# A nanobody against the acidic helix and strand edge of a thioredoxin-like domain

## The site and the starting design

The most distinctive feature of this site is a tyrosine standing in a row of acids. It sits on a helix of a thioredoxin-like fold domain-containing protein from Sphingomonadales bacterium, with glutamates and an aspartate on either side. It offers a binder an aromatic ring, while its neighbours offer mostly negative charge. Beside the helix, strands and a loop add a second tyrosine and several polar side chains.

Every structure here was modelled, and whether an edit helped, hurt or left binding unchanged was likewise a computed judgement, not a laboratory result.

Target sequence: MPIESPKQKLYIELITGSSCPACVTIKERLKTIIDELNPEQINFQEIDVLEEIDYAVELGVINTPAIVLNGKLAFSAVPSLKKLRNTLQDYLK

Starting nanobody: QVQLQESGGGLVQAGGSLRLSCAVSGIPVSDSYNYWYRQAPGKQRELVAIINKYDFVIYADSAKGRFTISRDNTKNTVYLQMDNLKPEDTAVYYCNAREGKDDYWGQGTQVTVSS

The predicted pose of the binder on its target:
Amino acid sequence: MPIESPKQKLYIELITGSSCPACVTIKERLKTIIDELNPEQINFQEIDVLEEIDYAVELGVINTPAIVLNGKLAFSAVPSLKKLRNTLQDYLK
Amino acid sequence: QVQLQESGGGLVQAGGSLRLSCAVSGIPVSDSYNYWYRQAPGKQRELVAIINKYDFVIYADSAKGRFTISRDNTKNTVYLQMDNLKPEDTAVYYCNAREGKDDYWGQGTQVTVSS
Repeated sequence: MPIESPKQKLYIELITGSSCPACVTIKERLKTIIDELNPEQINFQEIDVLEEIDYAVELGVINTPAIVLNGKLAFSAVPSLKKLRNTLQDYLK
Repeated sequence: QVQLQESGGGLVQAGGSLRLSCAVSGIPVSDSYNYWYRQAPGKQRELVAIINKYDFVIYADSAKGRFTISRDNTKNTVYLQMDNLKPEDTAVYYCNAREGKDDYWGQGTQVTVSS
């Protein structure tokens, strides 16, 4: 019986800039929530906005940090911890 | 070492279809963000479609509903299926792969849509 590679349910792309103090805060919040929820089902990646400018622009990113979930812009500003947790949890259902 | 080679362009009547291929060597396509751009004579290069590392896709307004970007990791190839082609789609189409700070381009393939 072949073993299927598990696909993850949530792909998080954190879009960051070169001088972004809020990016440190949001990155730590994301790491904490991922560990609380289901790290096996969540992929997390930080993306420098300058490395993927056309992707960021097409997503509607105006400011960093921005949180992109499963290829769609979800937060354009740092959300509350509760809001962030609830949103990520919904993607895992 | 990294090479991108477009193919599948040509002359087609309006309303027709073409499938462009971008064969990639030197990196796995799954490690990159892949783009299709096009450039008509005398115009600026414009974005057509994006596929991110996780197969989520985004289309420019001009492509929505008519074009489909996809990726085959086994063949290490990115595709652009173009349907309901219009004369204004006439351009050289370029594939692009971005991996971190690295930026790789193909040489382009001509698409010509006659009325």

Both chains are numbered sequentially from their first residue, so the nanobody's numbers may differ from standard antibody schemes.

The helix tyrosine is the target's Tyr55, flanked by Glu51, Glu52, Asp54 and Glu58. In the starting model, the binder's Tyr33 and Tyr35 (CDR1) and Ile50, Asn52 and Ile58 (CDR2) all met Tyr55. Tyr54 and Phe56, also in CDR2, reached the target's other tyrosine, Tyr11. Arg98 and Lys101 in CDR3 lay against Glu52 and Glu51.

## CDR1 and CDR2 across the two tyrosines

The first candidate carried Y35E/F56A. It ranked far worse than the starting design, which stayed the best design so far. Tyr35 had hydrogen-bonded to the target's Glu52 and packed on Tyr55, while Phe56 had covered Tyr11, Asn70 and Gly71. No reliable pose emerged for the variant. A likely reason is that one edit set a negative charge near Glu52 while the other removed a large nonpolar surface, though their shares cannot be separated.

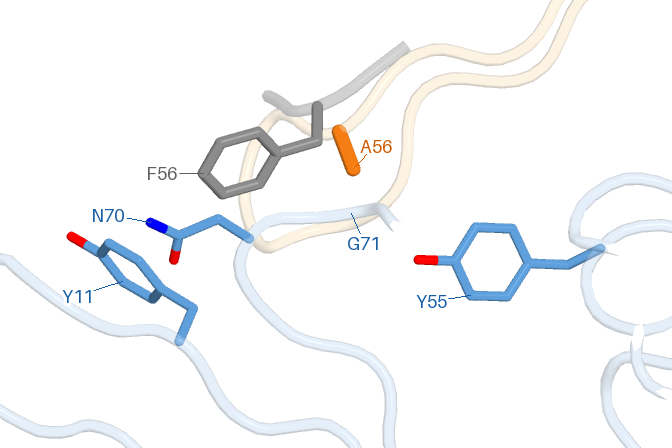
F56A, with the old side chain in gray, the new one in orange and the target's Tyr11, Tyr55, Asn70 and Gly71 in blue. Throughout, dashed lines are the polar contacts of just the one model drawn; a bond that most other predictions lack is treated as absent in the text.

Next came I50V/F56M, again built on the starting design. This pair also ranked far worse and was dropped. Ile50 had packed on the target's Tyr55 and Glu58, and Phe56 on Tyr11 and the Asn70–Gly71 loop. Both replacements were still nonpolar, so the loss of Phe56's flat ring may have mattered more than any change in polarity. The model gave no dependable contacts to test that idea.

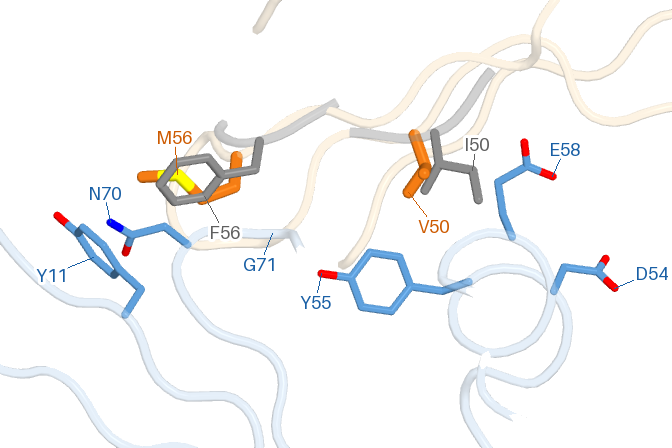
I50V and F56M near the target's Tyr11, Tyr55, Glu58, Asn70 and Gly71.

## The CDR3 edge and the acidic helix

The third candidate combined K53L in CDR2 with R98K/G100R in CDR3. It ranked about level with the best design so far and was not carried forward. Leu53 lost the hydrogen bond that Lys53 had made to the target's Gln45 and kept only a glancing contact. Lys98 touched Glu51 and Glu52 lightly, Arg100 added little at Glu51, and neighbouring Lys101 lost its packing there. Perhaps this rim tolerates exchanges between positively charged side chains, but the three edits were judged only as a set.

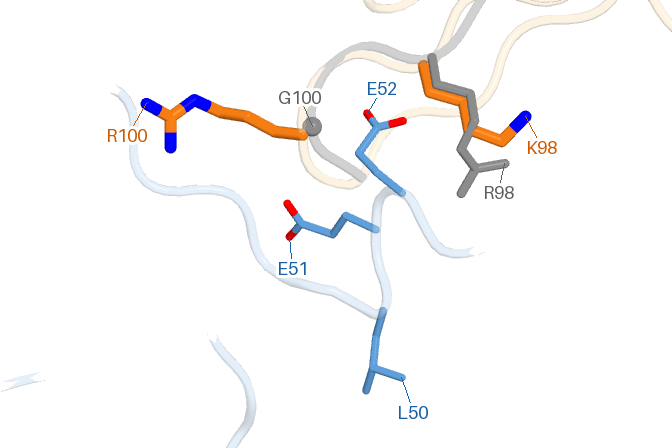
R98K and G100R beside the target's Leu50, Glu51 and Glu52.

## The tyrosines of CDR1 and CDR2

Y33F/Y35W/F56H changed three aromatic positions at once. The candidate ranked far worse, leaving the starting design in place. Tyr33 had hydrogen-bonded to the target's Glu13 and Gln45 and packed on Ile47, Glu52 and Tyr55; Tyr35 had paired with Glu52 and Tyr55. All three replacements kept a ring, so aromaticity alone was evidently not enough. Phe33 and Trp35 lacked the tyrosine hydroxyl and His56 was more polar than phenylalanine, but the blame cannot be divided among them.

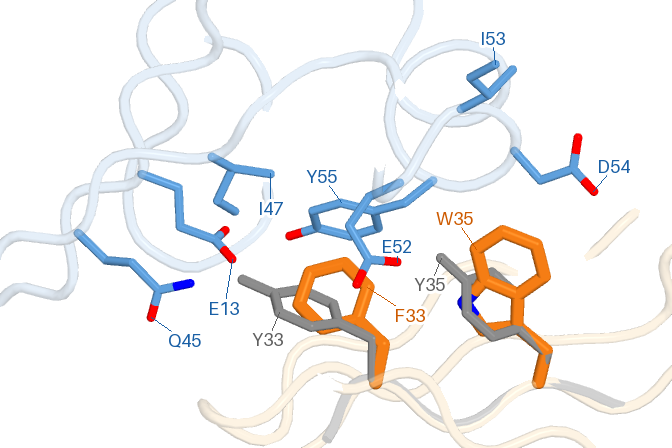
Y33F and Y35W, set in the earlier pose, near the target's Glu13, Gln45, Ile47, Glu52 and Tyr55.

Y33N/Y54R followed, one edit in CDR1 and one in CDR2. It too ranked far worse, and nothing was carried forward. Before the change, Tyr54 had packed on the target's Tyr11, Glu13 and Asn43, with hydrogen bonds to Asn43 and Gln45. Arginine might have been expected to suit Glu13, yet the pair gave up two aromatic rings. That loss is a plausible cause, although no trustworthy pose showed where the new side chains would settle.

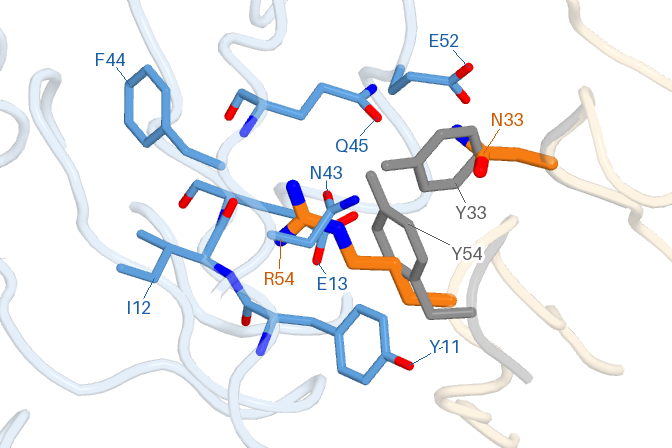
Y33N and Y54R, set in the earlier pose, near the target's Tyr11, Glu13, Asn43, Gln45 and Glu52.

Another candidate joined Y35D/F56I with G100A in CDR3. The result ranked far worse, and the starting design remained the best design so far. Asp35 would have placed a negative charge where Tyr35 had bonded to the target's Glu52, and Ile56 would have replaced a ring over Tyr11 with a branched aliphatic chain. Gly100 had only grazed Glu51. Like charge at position 35 is a reasonable suspect, but the trial did not isolate it.

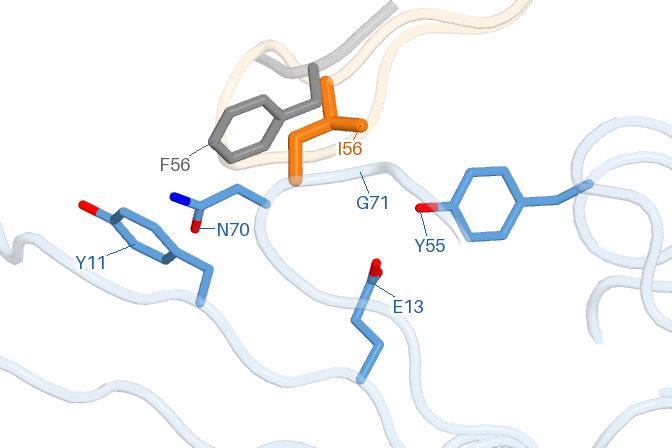
F56I, set in the earlier pose, near the target's Tyr11, Glu13, Tyr55, Asn70 and Gly71.

Y33K/N52T/I58M touched CDR1 once and CDR2 twice. This combination ranked far worse and was set aside. Asn52 had hydrogen-bonded to the target's Glu13 and Tyr55, and Ile58 had packed on Tyr55, Glu58 and Leu59. Lys33 brought a positive charge toward an acidic surface, but that apparent match did not rescue the set. With no confident placement of the variant, the contacts do not explain which edit did the harm.

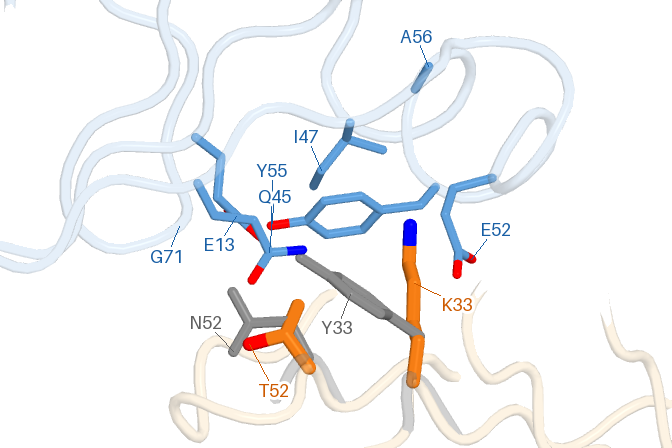
Y33K and N52T, set in the earlier pose, near the target's Glu13, Gln45, Ile47, Glu52 and Tyr55.

The next candidate was Y33I/Y54F. It ranked better than the starting design and became the best design so far, so both edits were carried forward. Ile33 still packed on the target's Glu52 and Tyr55 but gave up the hydrogen bonds to Glu13 and Gln45. Phe54 kept its packing on Tyr11, Glu13 and Asn43 and added Gln45, also without hydrogen bonds. Perhaps the two less polar side chains paid a smaller cost for being buried; how much each contributed is unknown.

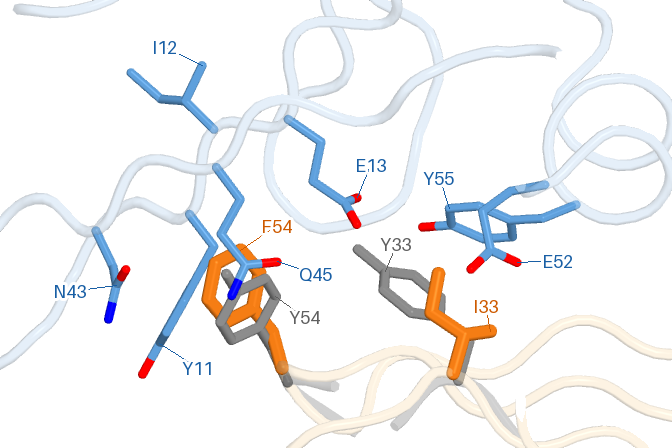
Y33I and Y54F near the target's Tyr11, Glu13, Asn43, Gln45, Glu52 and Tyr55.

## From CDR1 to the tip of CDR3

I33F/K53G/D102V was tried on this new background. It ranked far worse, and the Ile33/Phe54 design was kept. Ile33 had rested on the target's Glu52 and Tyr55, and Lys53 on Gln45, while Asp102 had no steady target contact. Glycine at 53 removed an entire side chain, which may have cost packing at Gln45. The variant's own contacts could not be modelled reliably, so the roles of Phe33 and Val102 stay open.

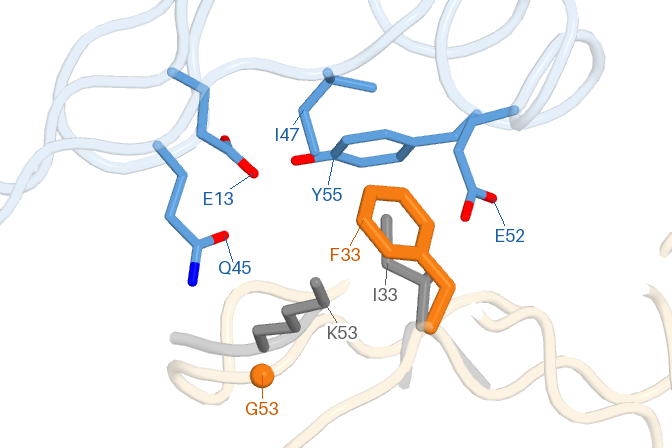
I33F and K53G, set in the earlier pose, near the target's Glu13, Gln45, Ile47, Glu52 and Tyr55.

G100D/K101G altered two neighbours in CDR3. Against the best design so far, the pair ranked far worse and was rejected. Lys101 had packed on the target's Glu51, with Gly100 just within reach of the same residue. Together the edits removed a positive charge and introduced a negative one opposite an acid, so electrostatic repulsion is a sensible inference, even without a dependable pose.

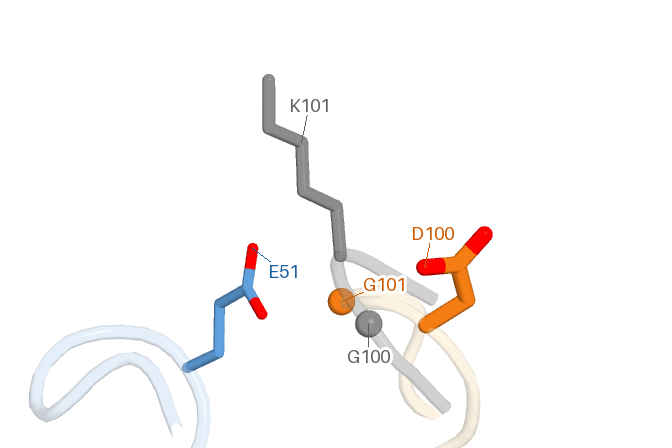
G100D and K101G, set in the earlier pose, beside the target's Glu51.

## Position 54 over the strands

F54L/G100S tested a smaller nonpolar side chain in CDR2 alongside a polar one in CDR3. The candidate ranked far worse, so Phe54 and Gly100 stayed. This time the contacts could be read: Leu54 held on to the target's Tyr11 but lost Glu13, Asn43 and Gln45. Ser100 still only brushed Glu51, and Arg98 gained a hydrogen bond to that residue's backbone. The narrower reach of leucine, which has no ring, probably explains much of the drop.

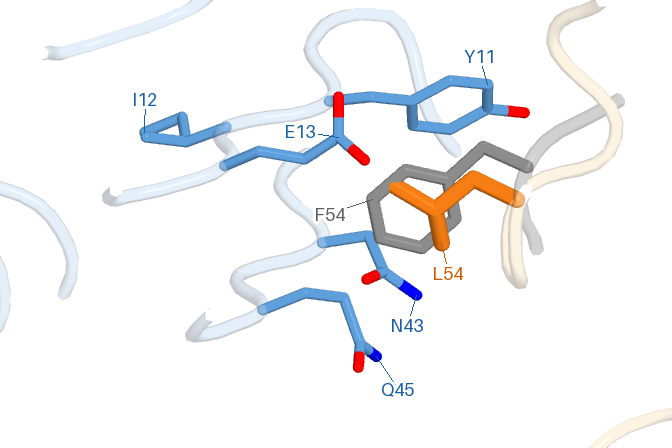
F54L near the target's Tyr11, Ile12, Glu13, Asn43 and Gln45.

F54L appeared again, now with Y35F in CDR1. The double edit ranked far worse and was not kept. Phe35 retained a ring but could not reproduce the side-chain hydrogen bond from Tyr35 to the target's Glu52, and Leu54 again lacked the ring that had spanned Tyr11 to Gln45. Either loss could have contributed; no confident pose was available to weigh them.

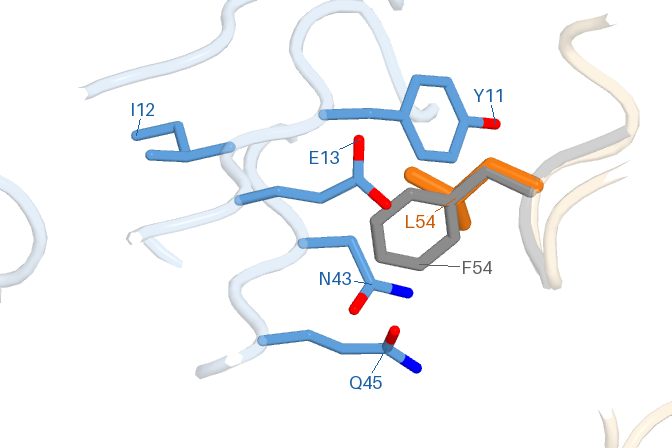
F54L from the Y35F pair, set in the earlier pose, near the target's Tyr11, Glu13, Asn43 and Gln45.

F54L/Y59L/R98G spread its edits over CDR2 and CDR3. It ranked far worse, and the best design so far was unchanged. Tyr59 had made only a marginal contact with the target's Glu58, whereas Arg98 had packed on Glu52. Besides shrinking position 54, this set removed a positive charge facing an acid, which may have added to the damage. The model did not settle into an interface that could confirm it.

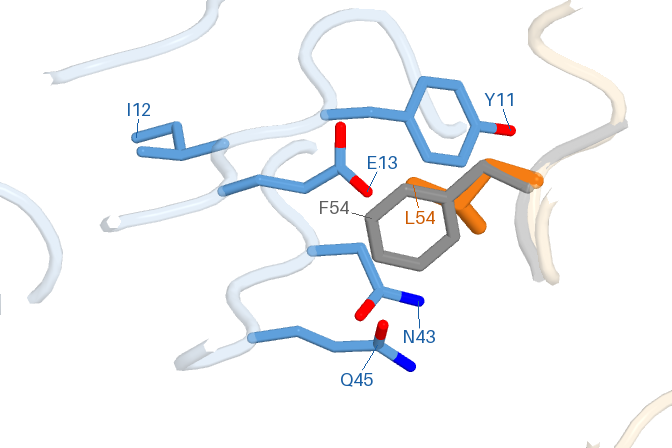
F54L from the Y59L and R98G set, in the earlier pose, near the target's Tyr11, Glu13, Asn43 and Gln45.

## The helix face around position 58

I33E/Y35Q/I58L changed three residues that faced the helix. The candidate ranked far worse and was discarded. Ile33 and Tyr35 had both met the target's Glu52 and Tyr55, and Ile58 had packed on Tyr55, Glu58 and Leu59. Glu33 would have put a negative charge beside Glu52, a likely source of repulsion. Gln35 and Leu58 may have contributed as well, but their effects were not separated.

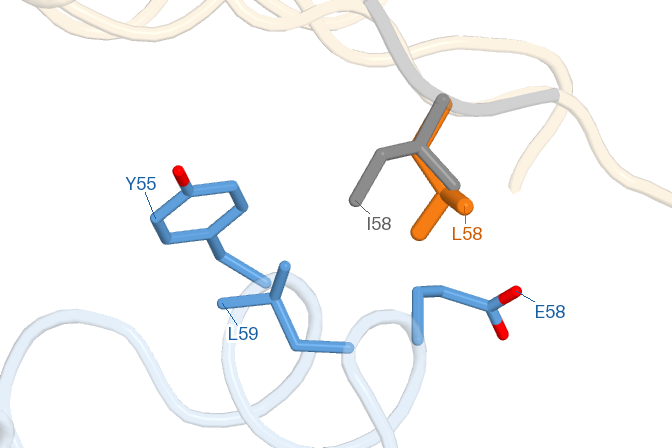
I58L, set in the earlier pose, near the target's Tyr55, Glu58 and Leu59.

D55G/I58V/E99Q placed two edits in CDR2 and one in CDR3. It ranked better and became the best design so far, carrying all three edits forward. Val58 kept its packing on the target's Glu58 but lost Tyr55 and Leu59, so direct contact there actually shrank. Gly55 merely grazed Pro2, and position 99 had no steady contact before or after. Two of the edits removed negative charges from the binder, which may have eased long-range repulsion from the acidic target, but the contacts themselves do not account for the gain.

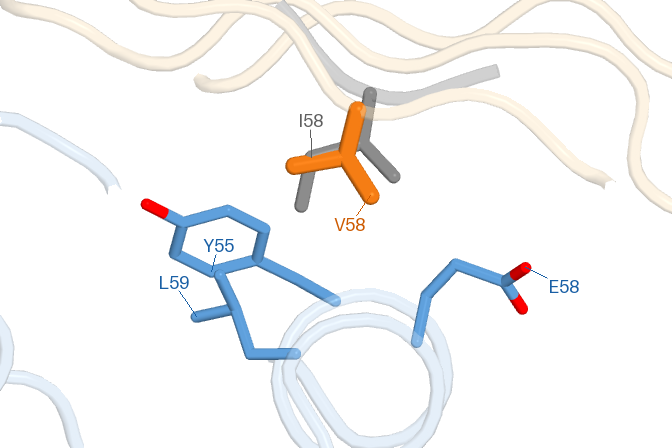
I58V near the target's Tyr55, Glu58 and Leu59.

## Positions 33, 53 and 100 around the acids

I33Y/G100D restored the original tyrosine in CDR1 and put an aspartate in CDR3. It ranked worse, and Ile33 and Gly100 were retained. Tyr33 regained a hydrogen bond to the target's Glu13 and packing on Ile47, yet Tyr37 lost its packing on Asp54 and Lys53 its packing on Gln45. Asp100 came close to Glu51, where like charges should repel. That may have outweighed the added contacts, though the tyrosine was not tested alone here.

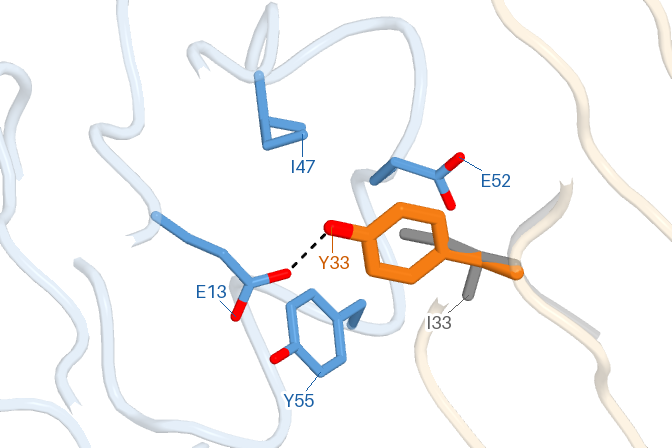
I33Y near the target's Glu13, Ile47, Glu52 and Tyr55.

K53R/G100D/K101G combined a longer positive side chain with two CDR3 edits seen earlier. This candidate also ranked worse and was not adopted. Arg53 kept its packing on the target's Gln45 and gained a salt bridge with Glu52, and the binder's Asn73 formed a hydrogen bond to Glu4. Meanwhile Gly101 replaced Lys101's packing on Glu51 with a slight touch. Losing positive charge and adding negative charge near Glu51 may have cost more than the new bonds returned.

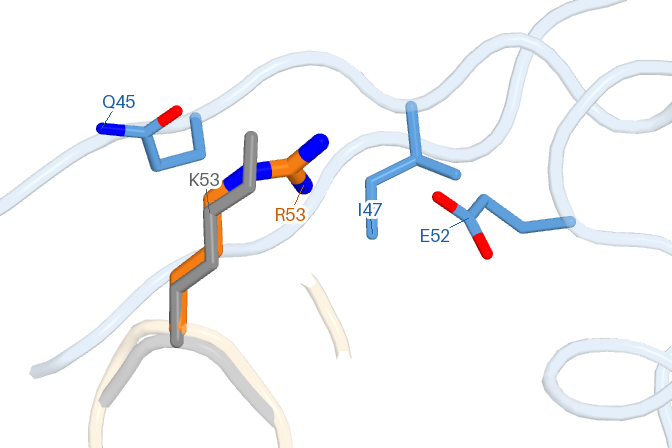
K53R near the target's Gln45, Ile47 and Glu52.

## Positions 35 and 56 together

Y35Q/F56L returned to the pair that spans the site. It ranked far worse, and the best design so far stood. Tyr35 had still paired with the target's Glu52 and Tyr55, while Phe56 had come to cover Pro2 as well as Tyr11, Asn70 and Gly71. Glutamine can hydrogen-bond and leucine is nonpolar, but neither has an aromatic ring. Losing both rings is a fair explanation, short of proof without a confident pose.

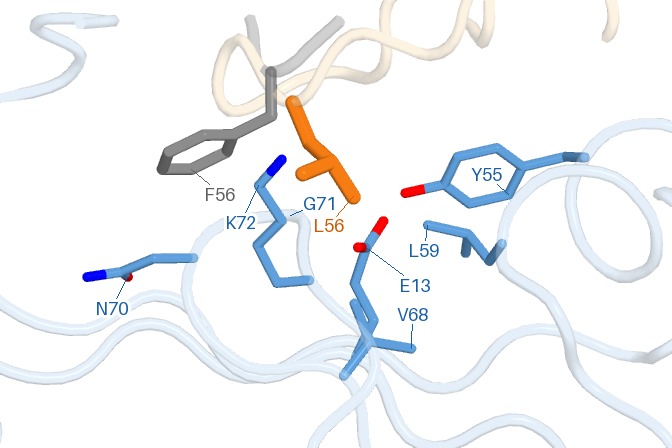
F56L, set in the earlier pose, near the target's Tyr55, Leu59, Asn70, Gly71 and Lys72.

## The final design

The overall best was the design carrying Y33I/Y54F/D55G/I58V/E99Q. It ranked far better than the starting nanobody, and its interface was predicted with confidence.

Final nanobody: QVQLQESGGGLVQAGGSLRLSCAVSGIPVSDSINYWYRQAPGKQRELVAIINKFGFVVYADSAKGRFTISRDNTKNTVYLQMDNLKPEDTAVYYCNARQGKDDYWGQGTQVTVSS

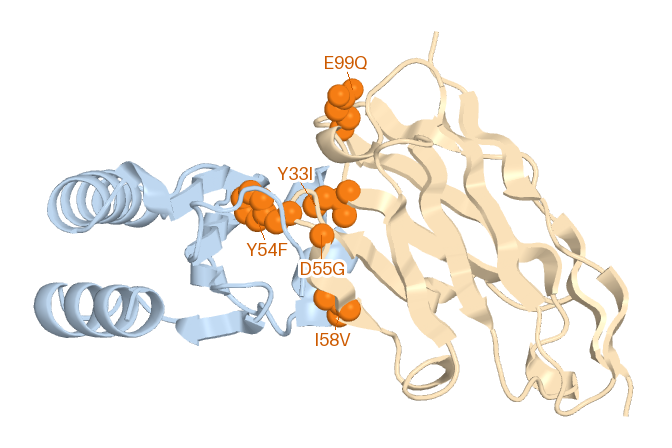
The whole final complex, with the target in pale blue, the binder in pale orange and the side chains that differ from the start as orange spheres.

## What this target wants from a binder

The predictions favored broad, mostly nonpolar contact around the target's two tyrosines, with positive charge at the acidic rim. At position 54, phenylalanine served best: it spanned Tyr11, Glu13, Asn43 and Gln45, and all three sets containing leucine ranked far worse. Phe56 also looked important over Tyr11 and the Asn70–Gly71 loop. Alanine, methionine, histidine, isoleucine and leucine all appeared in losing sets, though never alone.

Tyr35 was worth keeping for its combined ring and hydrogen bond at Tyr55 and Glu52. Every set that replaced it ranked far worse, again without isolating it. Position 33 accepted isoleucine in a winning pair, while sets with asparagine, lysine, glutamate or phenylalanine there lost. At 58, valine was part of an improvement, so filling more space against the helix was not clearly useful.

Near Glu51 and Glu52, the predictions favored keeping Arg98 and Lys101 and avoiding new acids: all three sets with Asp100 ranked worse or far worse. Removing the binder's own negative charges at 55 and 99 accompanied a gain, but I58V came with them. Extra hydrogen bonds or salt bridges did not guarantee a better rank, so a new polar contact is best weighed against the packing and charge balance it disturbs.